Side-chain edits in a minibinder against a Phocaeicola thioredoxin domain-containing protein

Target: MDITGKIEEVNQSDSLLLVVFYADWSPHCEWIEPLLHEFEKPVNIVRVNIESNRKVADAYEIEIAPSFVLQRKGKMLWEKTGEVFPGELRDVIEMFKN

Starting binder: MSKKEKRRKKRLDKRLTQLAAKYALEGFRVYKEGKHKNDKEYVDEKLDEYIEEFFEEFEEILEEYGAEIDEESQEIIEDFLEMMDEFREKFR

The two are predicted to dock like this:
């Protein structure tokens, strides 16, 4: 299943989806994976390489990596461009998990 | 509606959603701090301040886009206020 299909599958449920946009040239990629580890169970995570998945990145209007979109049922709940602190990501996920 | 108008409307709704999320997150952080300190008066005061700031910026964004409140923006307001009310209720 491709990335678009995975996103659509999660959007059919009540589950939270975190879409993480990254690029191989970004020095922040090493920090992103440890950051995401904490959230793998409570949240569905889809990783999108903005260079190899340009169509998806364009649909989200993403030009800068890293970028983060939290959504549920296809509705954007929160978006962050650039670095995010673990505490901020934890707070926003906890806030919308209810 | 033209394609240009649909794109502009989508951008407006995105900015209003981002604004609501920004202030809801600040409210959530204040709620957690106030819960730790058992200080409901502090939480109520800060949430009222954030609600006021939210509406000030909300109006500014509408004015920037030459827009009026519609069904989508009203839903954003209602969802935001519901979240802020939930933060207050968790002290009970």
């Amino acid at each position: 299943m491709d990335i678009t299909g995975k996103i659509e599958e999660v959007n059919q449920s009540d589950s939270l989806l975190l879409v993480v946009f990254y690029a191989d040239w970004s020095p922040h990629c090493e920090w992103i994976e440890p950051l995401l580890h904490e959230f793998e169970k409570p949240v569905n995570i889809v990783r999108v390489n903005i260079e190899s998945n340009r169509k998806v990145a364009d649909a989200y209007e993403i030009e800068i990596a890293p970028s983060f979109v939290l959504q549920r049922k296809g509705k954007m709940l929160w978006e962050k461009t650039g670095e995010v602190f673990p505490g901020e990501l934890r707070d926003v996920i906890e806030m919308f998990k209810n | 509606m033209s394609k240009k108008e649909k794109r502009r409307k989508k951008r407006l709704d995105k900015r209003l959603t981002q604004l609501a999320a920004k202030y809801a997150l600040e409210g959530f952080r204040v709620y957690k701090e106030g819960k730790h300190k058992n200080d409901k008066e502090y939480v109520d005061e800060k949430l009222d301040e954030y609600i006021e700031e939210f509406f000030e910026e909300f109006e500014e964004i509408l004015e920037e886009y030459g827009a009026e409140i519609d069904e989508e923006s009203q839903e954003i307001i209602e969802d935001f206020l519901e979240m802020m009310d939930e933060f207050r209720e968790k002290f009970r």

The target site comprises a strand (K75 to E79), a helical stretch (E88 to F96) and residues A59 to I62. The 92-residue binder meets it with helices 1 and 3. No binder here was made or assayed, so all structures and binding effects are predictions. Edits are to the binder, and each variant is compared with the parent, the best design so far.

1. K14R alters a helix 1 lysine that rests against target M76 and forms a salt bridge with E79. With K14R installed, the binder is predicted to be superior, and becomes the parent. Arginine keeps those contacts, pairs with target E61 and hydrogen-bonds to the Y60 backbone, probably because its guanidinium can serve several acceptors at once.

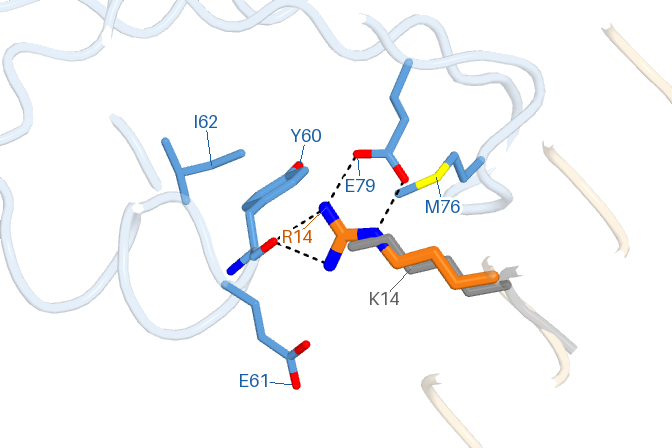
K14R with target Y60, E61, M76 and E79; in close-ups, old side chains are gray, new ones orange and target residues blue. The close-ups each come from a single predicted structure, whose polar contacts are dashed; the text goes by what most predictions agree on, which may be fewer bonds.

2. K10Q+L25F+E75R replaces a hydrogen bond donor to the target A59 backbone, a leucine lying against target D91, V92 and M95, and a salt-bridge partner of target K75. The predicted affinity trails the parent's by far. No reliable binding mode emerges; crowding at 25 or repulsion from target K75 could contribute.

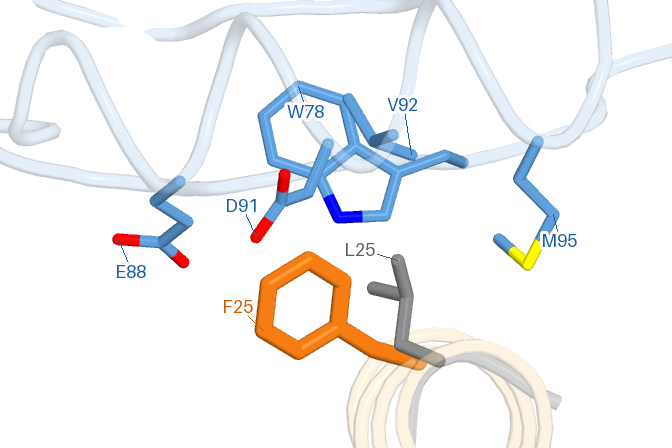
L25F with target D91, V92 and M95.

3. In Q18N+F28W+F91V, Q18 hydrogen-bonds to target E79, F28 covers target D91, E94 and M95, and F91 has no lasting target contact. The complex is likely tighter, and all three edits carry forward. The shorter N18 bonds to the target E79 backbone and W28 covers the same patch, though binder K32 loses target D91. The backbone bond may help, but no edit is isolated.

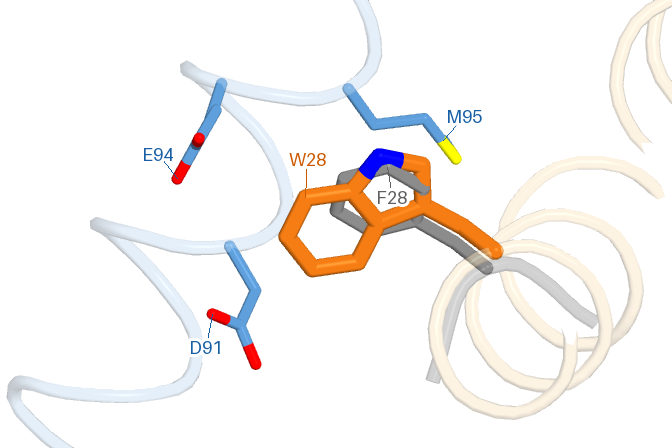
F28W with target D91, E94 and M95.

4. K10Y+R11Q+L25R changes the donor to target A59, an arginine grazing target E61, and the leucine against target V92 and M95. Versus the parent, this variant is probably a much weaker binder. Its placement is uncertain, possibly because arginine brings charge onto a largely nonpolar patch.

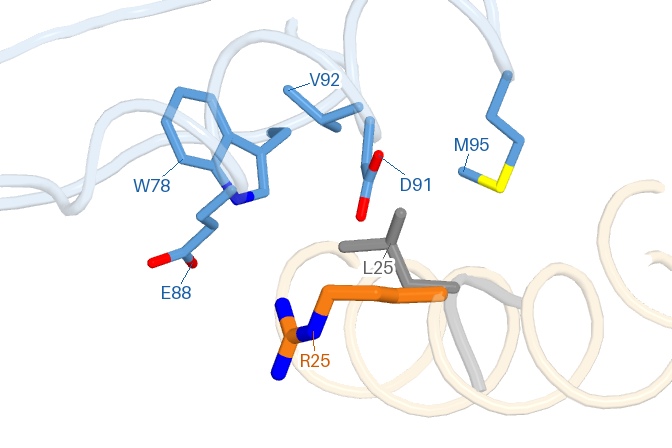
L25R, overlaid on the parent's pose, with target D91, V92 and M95.

5. N18I+L25V+W28I alters the asparagine bonded to target E79 and two residues covering target M95. With these installed, the binder is expected to be far inferior. No dependable complex is modelled. Isoleucine cannot make the side-chain hydrogen bond, and the smaller residues at 25 and 28 may underfill the interface.

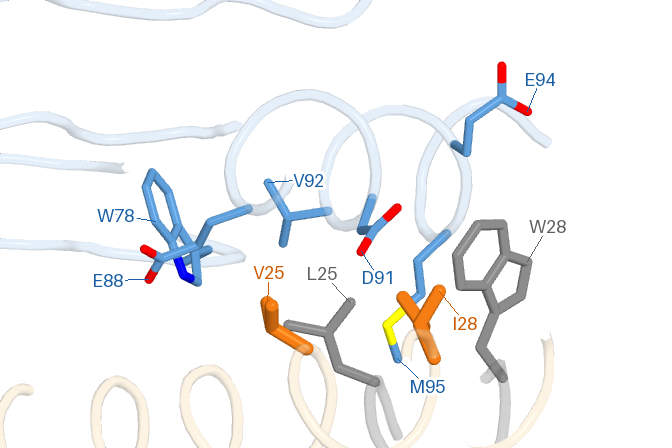
W28I+L25V with target D91, V92, E94 and M95.

6. K22E+W28F+Y31M changes two helix 1 residues without lasting target contacts, K22 and Y31, and the tryptophan over target D91, E94 and M95. The predicted affinity exceeds the parent's, and this variant replaces it. E22 hydrogen-bonds to target W78, despite the nearby negative charge of E88. F28 covers the same patch, M31 makes no lasting contact, and binder K32 regains target D91. The new bond is a plausible, unproven source of the gain.

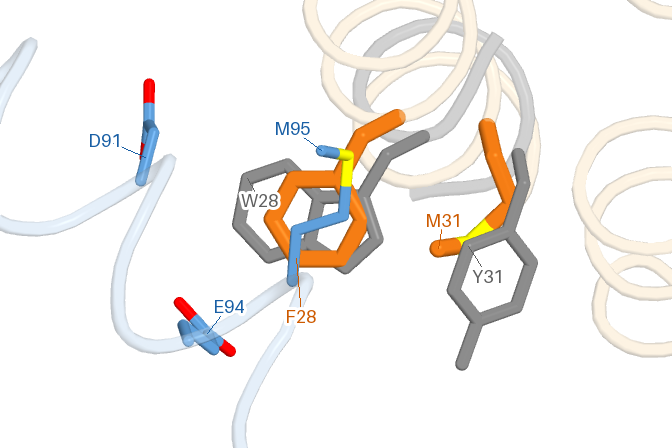
W28F+Y31M with target D91, E94 and M95.

7. E22Y+R29K+F87Y edits the partner of target W78, an arginine paired with target D91, and a helix 3 ring against target M95. The complex is likely much looser. Y22 makes no lasting contact, K29 and Y87 only graze their partners, and binder L25 loses target V92. These losses probably add up.

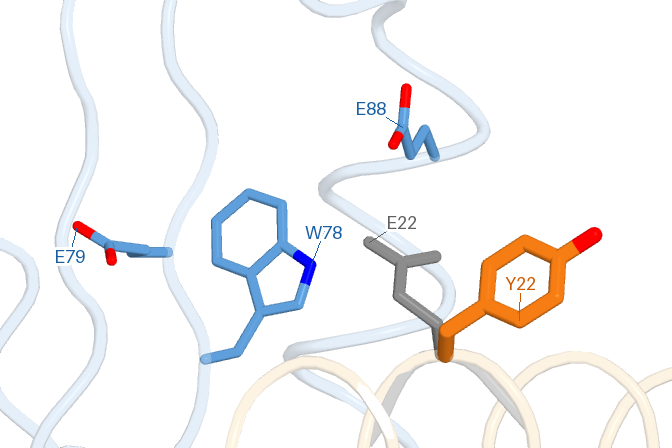
E22Y with target W78, E79 and E88.

8. A24P+L25V+F28L changes three helix 1 residues that all contact target M95. This variant is probably a far weaker binder than the parent. P24 and V25 still reach M95, but L28 only brushes target D91 and E94, and the bond to target W78 disappears. Smaller side chains likely cover less surface, and proline may distort the helix.

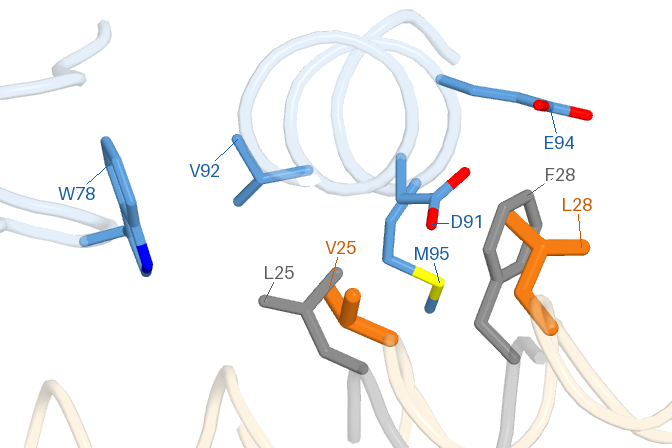
L25V+F28L with target D91, V92, E94 and M95.

9. E22R reverses the charge of the residue bonded to target W78 and close to E88. With E22R installed, the binder is predicted to be inferior. Arginine finds no stable partner, not even target E88, and binder A21 loses target F96. Accepting a hydrogen bond from the indole seems to matter more than avoiding like charge.

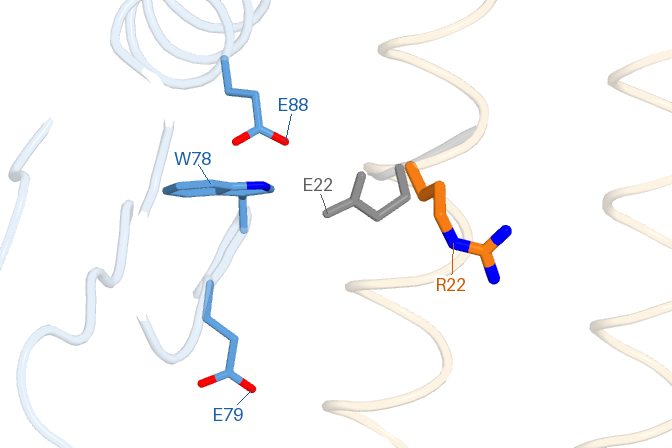
E22R with target W78, E79 and E88.

10. N18K replaces the asparagine that rests against target E79 and bonds to its backbone. The computed affinity trails the parent's. Lysine only skims E79 despite its opposite charge, and binder contacts with target A59, W78 and F96 are lost. A short amide probably fits the strand better.

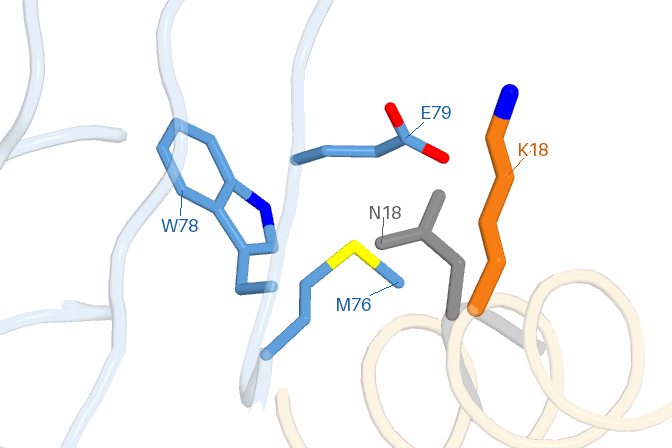
N18K with target M76, W78 and E79.

11. N18Y puts an aromatic ring in place of the same partner of target E79. The complex is likely far looser than with the parent. Tyrosine hardly meets E79, while binder A21 loses target F96 and binder K32 loses target E94. The ring may be too bulky to let the helix settle.

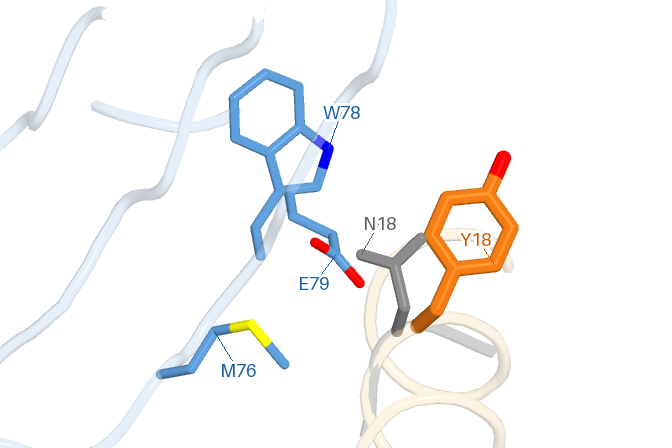
N18Y with target M76, W78 and E79.

12. R14M+E22D+F87N alters the arginine engaging target Y60, M76 and E79, the glutamate bonded to target W78, and the ring against target M95. Versus the parent, this is probably a much weaker binder. M14 retains only M76, D22 scarcely reaches W78, and N87 leaves M95. Lost charge, reach and nonpolar surface may all contribute.

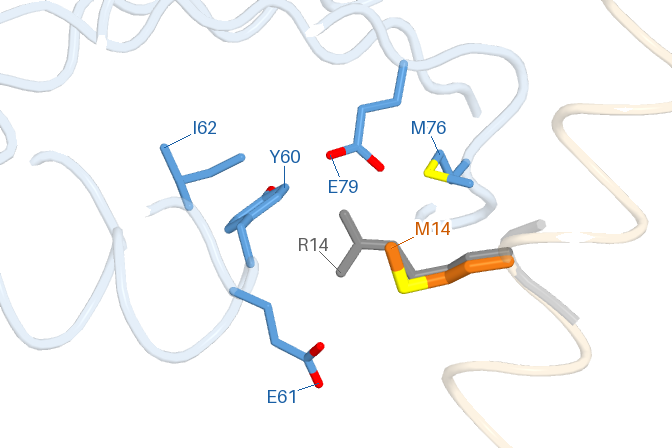
R14M with target Y60, M76 and E79.

13. A24F+L25W+E75Q changes two residues against target M95 and a glutamate that now only grazes target K75. With these installed, the binder is expected to be far inferior. No trustworthy pose is found, perhaps because adjacent large rings hold helix 1 away from the target.

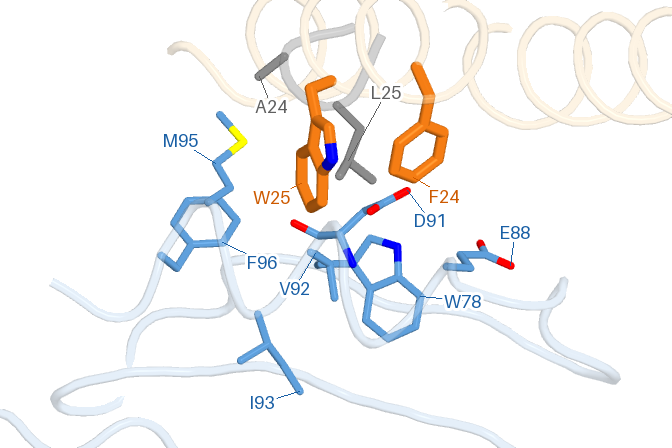
L25W+A24F with target V92, M95 and F96.

14. A21N+L25Y+F28S replaces the alanine against target W78 and F96, along with the leucine and phenylalanine over target M95. The predicted affinity falls far below the parent's. The binding mode is unresolved; each edit adds a polar group where nonpolar contact is probably needed.

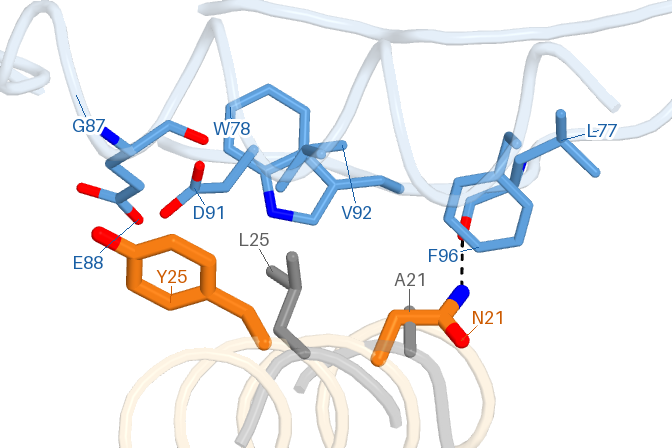
L25Y+A21N with target W78, D91, V92 and F96.

15. E22Q+L25F+F87H edits the partner of target W78 and two residues touching target M95. The complex is likely much looser. F25 keeps the leucine's contacts and adds target E88, and H87 still meets M95, but Q22 loses W78, binder A21 loses target F96 and binder K32 loses target D91. Phenylalanine can thus be accommodated at 25, though perhaps at its neighbors' expense.

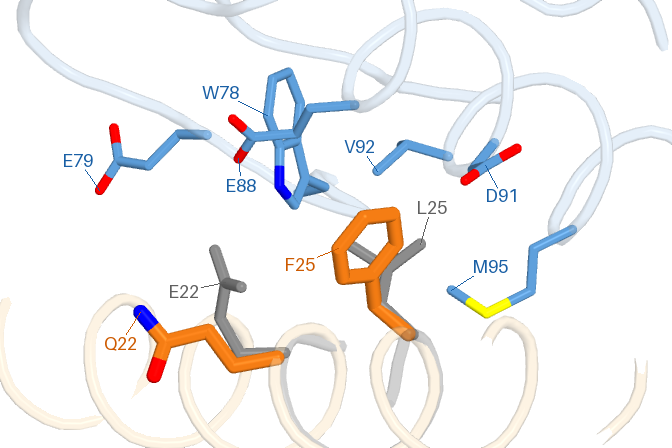
L25F+E22Q with target W78, E88, V92 and M95.

16. E22D+A24T+F28Y again changes the partner of target W78, plus the alanine and phenylalanine on target M95. This variant is probably a far weaker binder than the parent. T24 and Y28 keep M95, but Y28 loses target E94, D22 has no lasting contact, and binder N18 loses its bond to the target E79 backbone. Aspartate may be too short, although its effect is not isolated.

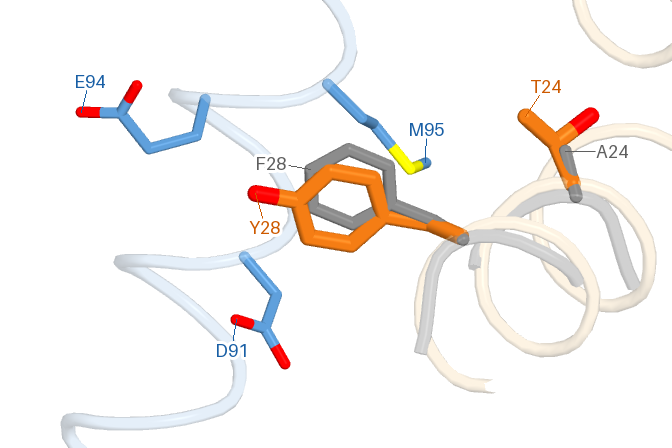
F28Y+A24T with target D91, E94 and M95.

The best design is variant 6, which carries K14R+Q18N+K22E+Y31M+F91V. It has a confidently modelled interface and is predicted to bind far better than the start.

Final binder: MSKKEKRRKKRLDRRLTNLAAEYALEGFRVMKEGKHKNDKEYVDEKLDEYIEEFFEEFEEILEEYGAEIDEESQEIIEDFLEMMDEFREKVR

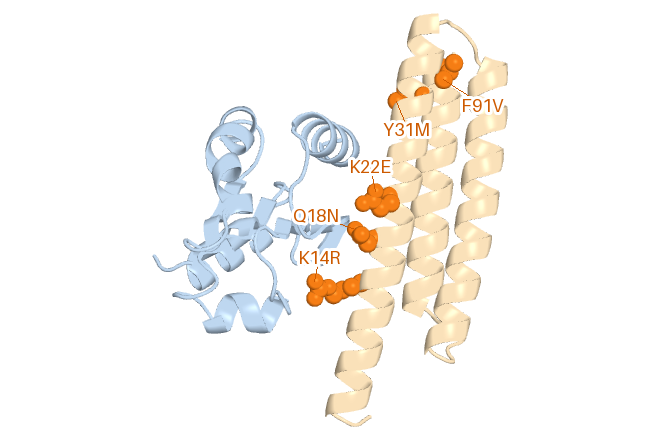
The final complex, with the target pale blue, the binder pale orange and side chains that differ from the start as orange spheres.

The predictions favor a helix 1 that combines precise polar contacts with a nonpolar center. Near the target strand, they favor arginine at binder position 14 for target E79 and the Y60 backbone, asparagine at 18 for the E79 backbone, and glutamate at 22 for W78. Single edits support these choices, and argue against lysine or tyrosine at 18 and arginine at 22.

Around target V92, M95 and F96, the favored binder residues are small A21 and A24, leucine at 25, and phenylalanine or tryptophan at 28, backed by M83 and F87 from helix 3. At the rim, binder R29 and K32 pair with the target's acidic D91 and E94 patch. Resizing L25, shrinking F28 or adding polar groups to this center appears best avoided. Every variant replacing L25 is predicted to bind far worse, although each also carries other edits.